The target was Spore-associated protein A from Streptomyces.

Target sequence: MAPSASAAAAGAYGCAGNQIDSYQVKTSGGAVYGNIYLYYDSSTGKNCAVNVATSAGAYGKPTFKFVMLVKCVAGTSAGSTCVQDTYIQDPTNTGVNYSQYAGPVSISAAGRCISVTGIISLSSGPTSSQAAYTGNATHCG

Starting binder sequence: VRVLKDDFDDLDLDLENVTREDFINSPDFESKITLPNADGTVTVTAFGFDSDGETRMVTAEFDD

Predicted complex (target, then binder):
Amino acid sequence: MAPSASAAAAGAYGCAGNQIDSYQVKTSGGAVYGNIYLYYDSSTGKNCAVNVATSAGAYGKPTFKFVMLVKCVAGTSAGSTCVQDTYIQDPTNTGVNYSQYAGPVSISAAGRCISVTGIISLSSGPTSSQAAYTGNATHCG
Amino acid sequence: VRVLKDDFDDLDLDLENVTREDFINSPDFESKITLPNADGTVTVTAFGFDSDGETRMVTAEFDD
Repeated sequence: MAPSASAAAAGAYGCAGNQIDSYQVKTSGGAVYGNIYLYYDSSTGKNCAVNVATSAGAYGKPTFKFVMLVKCVAGTSAGSTCVQDTYIQDPTNTGVNYSQYAGPVSISAAGRCISVTGIISLSSGPTSSQAAYTGNATHCG
Repeated sequence: VRVLKDDFDDLDLDLENVTREDFINSPDFESKITLPNADGTVTVTAFGFDSDGETRMVTAEFDD
């Protein structure tokens, strides 16, 4: 029971399924340091997310990259604050620096809203630079 | 306040006694994720840079 390209999911950064959304991880000045890609795998019912650095976000250098998926409590409305039921994140500890992307992280959220978060940090100094995206409840089916 | 994760060795906060307001407003942190919990508490994960320039995070739960 292989899809037509059983190795084809490799281009999805370890997430299975099809991309259903994406989010930009931006600094306060609007520079895009990362892109979060959200996937849904209908065969497992799981959402999966990765946060992939851009060149501005130090793609290829081992810096802090972070992605989190939250499964919202039952009854959450799309666009509202996600009250957390469960979550998964990568990394779970600091001191783990990735060169290209954080994730994959996946969670079973059929019938529930989810929210996504991503962080990309460059090395600090007086002009330290961190980009963040935190979404409200979405994809509630 | 209940500290769930503290990867920050040189943080200039008294984590055992900090209020949510003082935690969130600390100049040690660049970004924060605030997630309410069903029981009415709030979990905050804050991200900052340590003295070596490495990104660190602290996760704490507040009952206010």

All structures and effects on binding were computed rather than measured, with each outcome reflecting how well a predicted interface scored.

The first candidate swapped binder Phe49 to Tyr and scored above the starting design. Phe49, on the third strand, had rested against the target's Ser121 and Ser128. The tyrosine lay against Gly125 and Pro126 of a target loop and hydrogen-bonded to the Pro126 backbone, suggesting that a ring with a polar tip suited this exposed main chain. This candidate became the current lead.

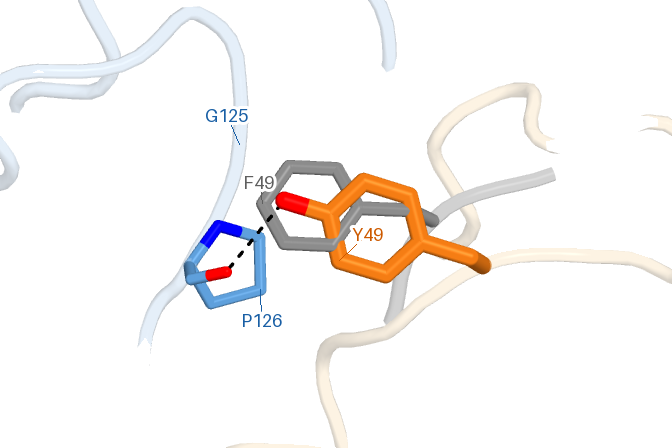
Phe49 to Tyr near target Gly125 and Pro126, with the old binder laid onto the new pose, the old side chain gray, the new one orange and target residues blue. Only one of the repeated predictions is pictured each time, with dashes for its possible hydrogen bonds; the text goes by what most predictions agree on, which may be fewer bonds.

Ile33 to Met, Leu35 to Phe, Pro36 to Leu and Phe47 to Leu together brought a large predicted loss, and were dropped. The original residues had covered a largely hydrophobic target surface that included Phe64, Phe66, Met68, Val70 and Val83. No reliable pose emerged. The replacements were also nonpolar, so shape probably mattered, though no single swap could be blamed.

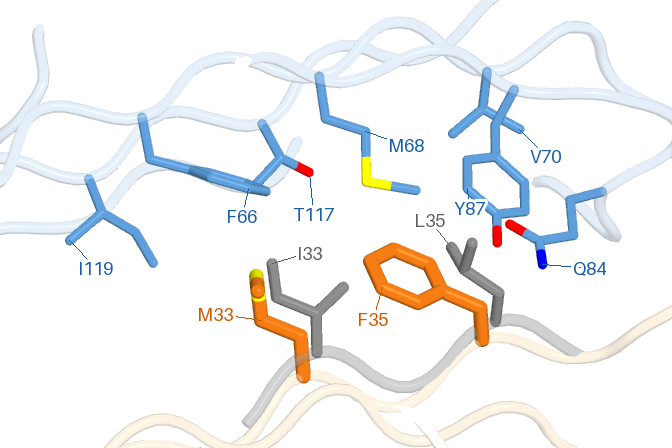
Leu35 to Phe and Ile33 to Met, with target Phe66, Met68, Val70 and nearby residues.

A candidate combining Asp7 to Asn, Phe8 to Ala and Asn37 to Glu scored far below the current lead and could not be placed with confidence. Binder Asp7 had hydrogen-bonded to target Thr94, and Asn37 to target Gln84. Phe8 had only grazed the target, though its ring might have supported the binder's own loop.

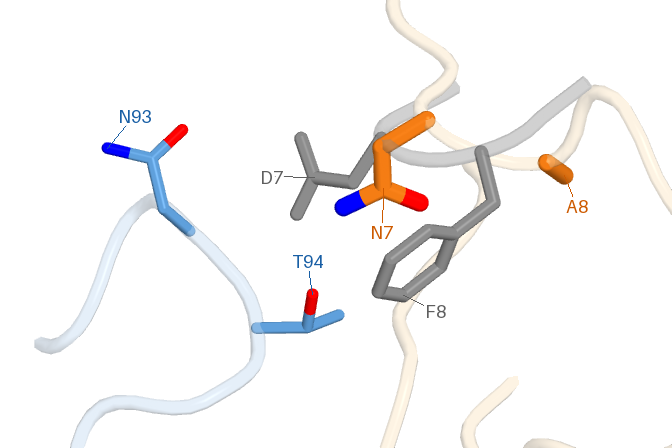
Asp7 to Asn and Phe8 to Ala, laid onto the earlier design's pose, beside target Asn93 and Thr94.

With Lys5 to Arg, Leu35 to Ile, Asn37 to Leu and Thr55 to Glu, the modelled interaction got much weaker and the pose became uncertain. Lys5, Asn37 and Thr55 had all made hydrogen bonds, to the target's Thr92 and Asn93, Gln84, and Gly95 respectively. Leucine could not reproduce the Asn37 side-chain bond, but that was only one possible cause.

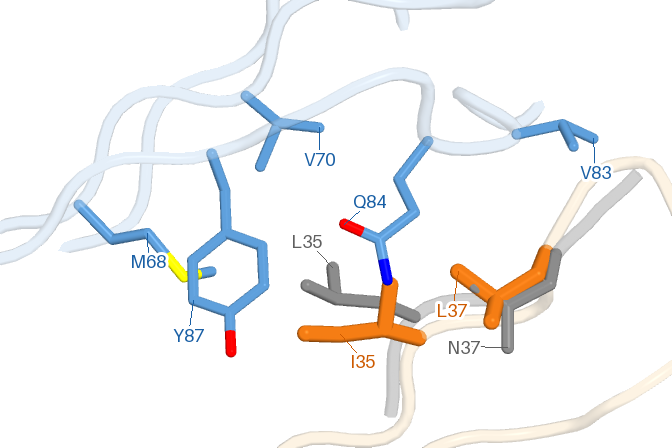
Leu35 to Ile and Asn37 to Leu, laid onto the earlier design's pose, with target Met68, Val70, Val83, Gln84 and Tyr87.

Asp7 to Gln, on its own, was predicted to be deleterious and was set aside. The longer, neutral side chain kept this binder loop's bonds to target Thr94 and added one to Asn93. Elsewhere, however, binder Ile33 lost target Thr117 and Phe47 lost Ile119, so the extra bond may have come at the expense of packing.

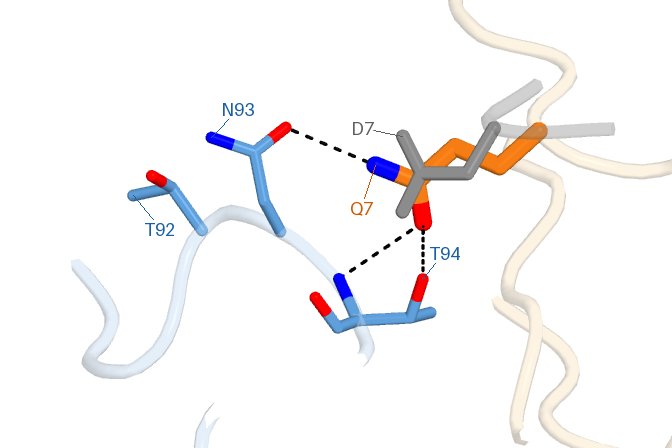
Asp7 to Gln beside target Thr92, Asn93 and Thr94.

Swapping Pro36 to Trp, on the second strand, also scored below the current lead. Like proline, tryptophan sat against target Thr81 and Val83 and kept a main-chain hydrogen bond with Gln84. The larger ring found no new partners, while binder Asp7 lost several contacts with target Asn93 and Thr94.

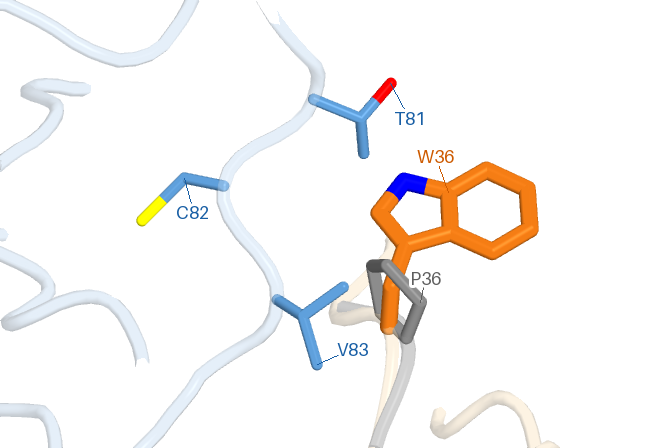
Pro36 to Trp with target Thr81, Cys82 and Val83.

The combination of Lys5 to Asn, Ser31 to Tyr, Asn37 to Leu and Phe47 to Ile was expected to hurt badly, and yielded no dependable pose. It altered three hydrogen-bonding residues and removed the ring that had nestled against target Phe64, Phe66, Ile119 and Pro126. Their separate effects remained unknown.

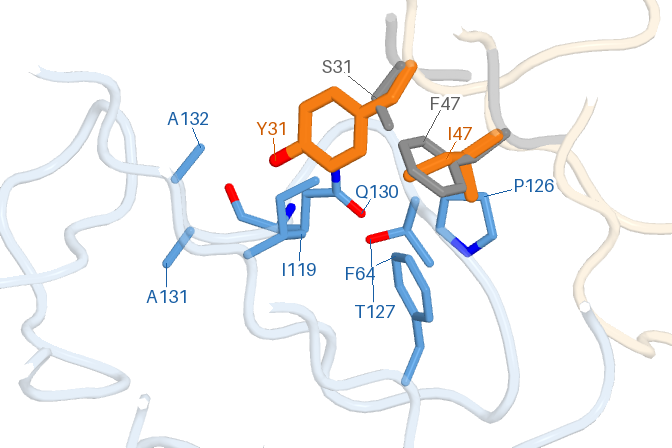
Phe47 to Ile and Ser31 to Tyr, laid onto the earlier design's pose, with target Phe64, Ile119, Gln130 and nearby residues.

Ser31 to Ile gave a predicted loss and was not kept. The swap, on the second strand, traded a hydrogen bond to target Gln130 for nonpolar contact with Ile119, Gln130 and Ala132. Neighboring binder Glu30 also lost its hold on target Pro126 and Ser128, and the new packing apparently did not compensate.

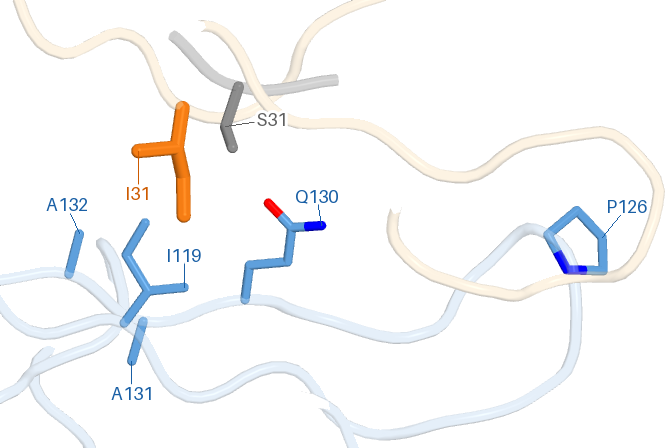
Ser31 to Ile with target Ile119, Pro126, Gln130, Ala131 and Ala132.

Asp7 to Gln, Ser31 to Ile and Pro36 to Trp were then combined, and the modelled interaction got stronger, although each had scored below the same lead alone. Their own contacts resembled those of the single swaps, with Ile31 also reaching target Ala131. The pose shifted, however: binder Tyr49 now bonded to the backbone of target Leu122 and Ser129, while Leu35 left target Val70. The three swaps plausibly suited this new seating as a set, and all passed into the current lead.

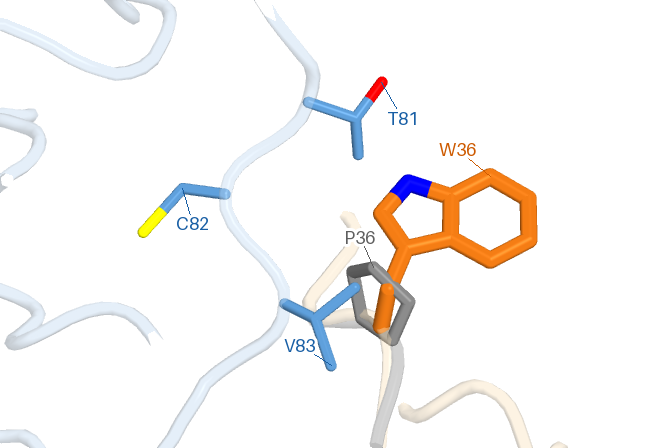
Pro36 to Trp in the combined candidate, with target Thr81, Cys82 and Val83.

Next came Lys5 to Gly, Gln7 to Leu, Glu30 to Lys and Asn37 to Glu, which scored far below the new lead and left the binder's position unresolved. The first two swaps removed polar side chains that had bonded to the target's Thr92 to Thr94 loop. The others reversed a charge beside target Gln130 and introduced one beside Gln84. Any of these could have contributed.

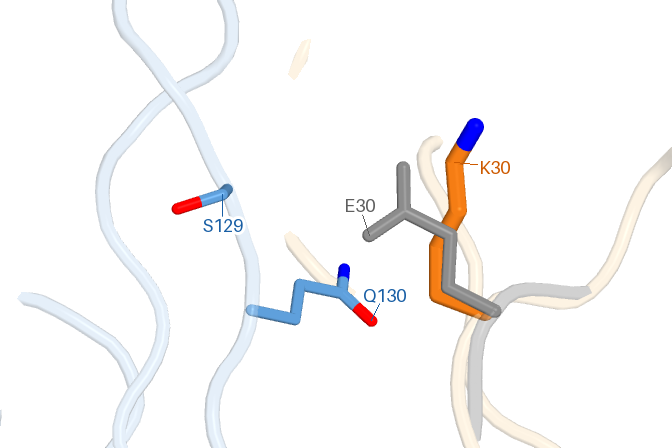
Glu30 to Lys, laid onto the earlier design's pose, beside target Ser129 and Gln130.

Ala38 to Arg was predicted to be beneficial. The alanine, in a binder loop, had scarcely reached target Val83 and Gln84, whereas the long, positive arginine formed a salt bridge with target Asp85. That pairing offered a likely explanation, although later models of the lead showed Arg38 against target Val73 instead. The swap was carried forward.

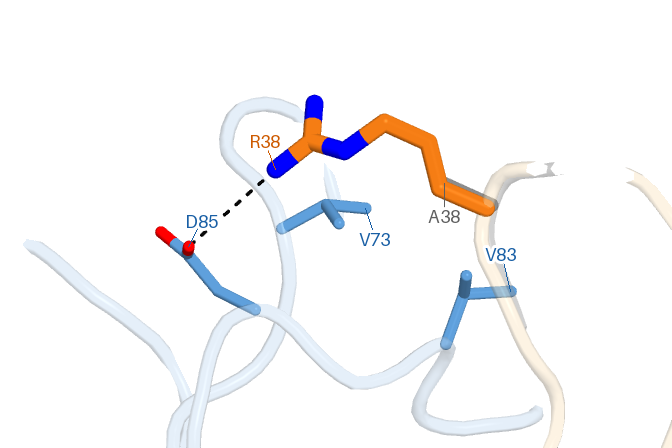
Ala38 to Arg with target Val73, Val83 and Asp85.

When Tyr49 to Phe restored the original residue, the modelled interaction got weaker. The ring still lay against target Leu122, Ser123 and Gln130, but the hydrogen bonds to Leu122 and Ser129 were gone. Since the two side chains differ only by a hydroxyl, this supported a role for that group, and Tyr49 stayed.

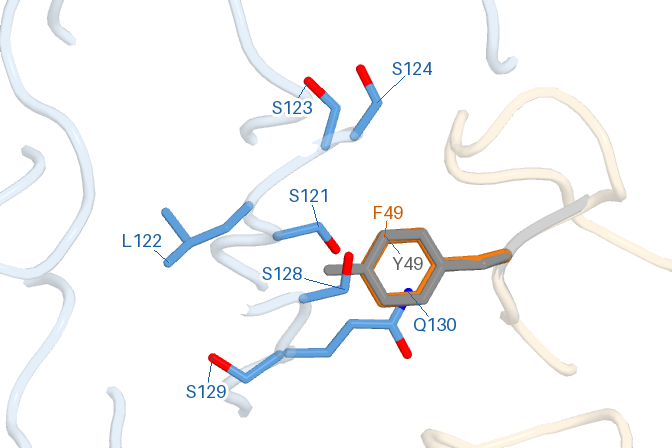
Tyr49 to Phe with target Ser121 to Ser124 and Ser128 to Gln130.

A candidate carrying Asp6 to Asn, Ser26 to Tyr, Glu30 to Asn and Ala60 to Leu brought a predicted gain and became the current lead. Only position 30 touched the target consistently. Glutamate there had leaned on target Gln130, while the shorter, neutral asparagine also hydrogen-bonded to it and reached Thr127. This may have helped, but the other swaps could have acted through the binder's fold or charge.

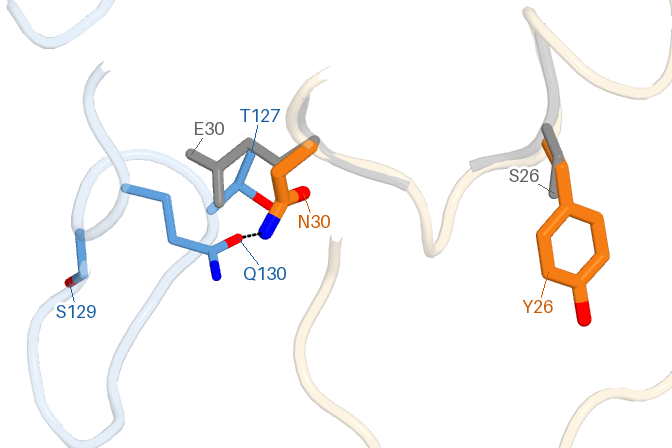
Glu30 to Asn and Ser26 to Tyr, with target Thr127, Ser129 and Gln130.

The single swap Leu35 to Tyr was predicted to be severely deleterious, leaving no trustworthy pose, and was discarded. Leucine, on the second strand, had fitted against target Met68, Gln84 and Tyr87. A rigid ring with a hydroxyl was probably too large or too polar for that space.

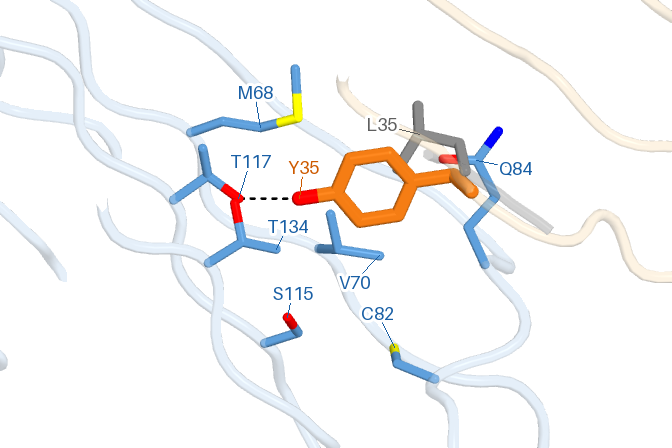
Leu35 to Tyr with target Met68, Val70, Gln84 and nearby residues.

Lys5 to Tyr, Arg38 to Lys and Tyr49 to Lys together scored far below the current lead. Binder Lys38 touched target Val73 and formed a salt bridge with Asp85. Tyr5, however, made no lasting contact where lysine had bonded to target Thr92 and Asn93, and Lys49 merely brushed Ser124 and Gly125. The loss of those two anchors seemed the likelier cause.

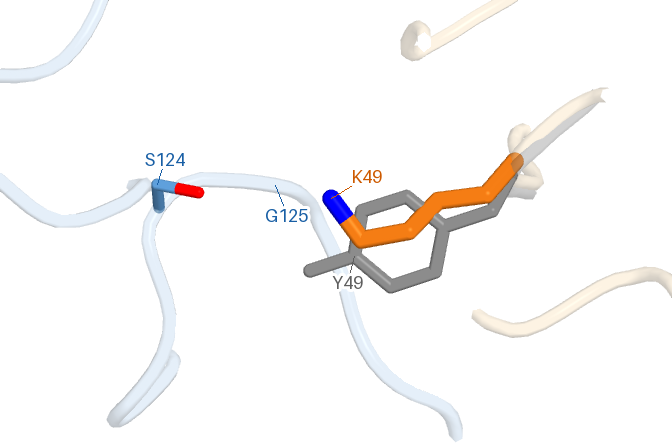
Tyr49 to Lys near target Ser124 and Gly125, with the old binder laid onto the new pose.

For Ile33 to Lys, Leu35 to Gln and Phe47 to Tyr, the predicted loss was large, and the lead stood. The binder adopted a different pose, with Lys33 pairing with target Asp90, Gln35 meeting Val96 and Tyr98, and Tyr47 lying against Tyr13 and Gly14. The added polar groups probably made this face a poor match for its former partners around target Phe66 and Met68.

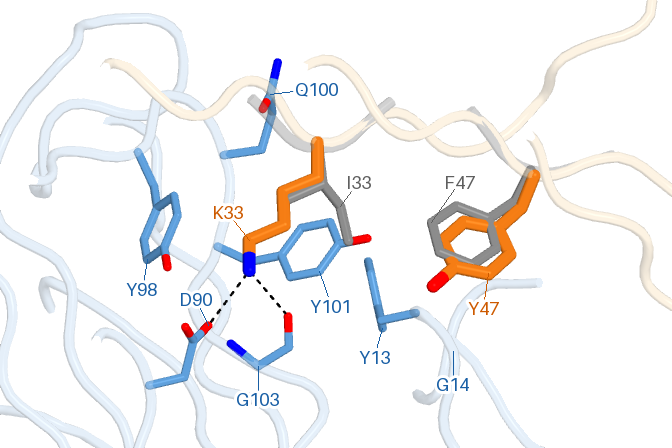
Ile33 to Lys and Phe47 to Tyr, with the old binder laid onto the new pose, and target Tyr13, Gly14, Asp90, Tyr98 and nearby residues.

The best design overall was the candidate that introduced Asn6, Tyr26, Asn30 and Leu60, having inherited Gln7, Ile31, Trp36, Arg38 and Tyr49. It scored far above the start, with a confidently predicted interface.

Final binder sequence: VRVLKNQFDDLDLDLENVTREDFINYPDFNIKITLWNRDGTVTVTAFGYDSDGETRMVTLEFDD

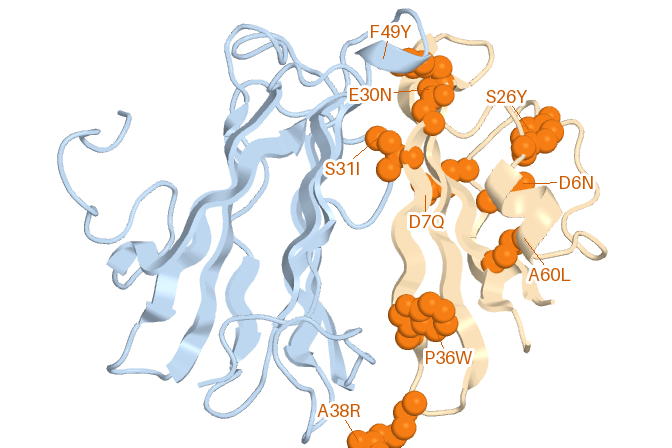
The final complex, with the target pale blue, the binder pale orange and side chains that differ from the start as orange spheres.

The predictions favored a nonpolar center of binder Ile33, Leu35 and Phe47, laid over the target's Phe64, Phe66, Met68, Tyr87 and Ile119. Around it they favored polar anchors: binder Lys5 and Gln7 at target Thr92 to Thr94, Asn37 at Gln84, and Thr55 and perhaps Asn30 at Gln130. The best-supported preferences were a hydroxyl-bearing ring at binder position 49, facing the target's Ser121 to Gln130 stretch, and arginine at position 38, near target Val73 and Asp85. Gln7, Ile31 and Trp36 were favored as a group but not singly.

The predictions argued against tyrosine at binder position 35, against making the center polar, and against replacing several anchors at once. Every candidate that changed Lys5, Ile33, Asn37 or Phe47 scored far lower, but always alongside other swaps, so their individual importance remained an inference.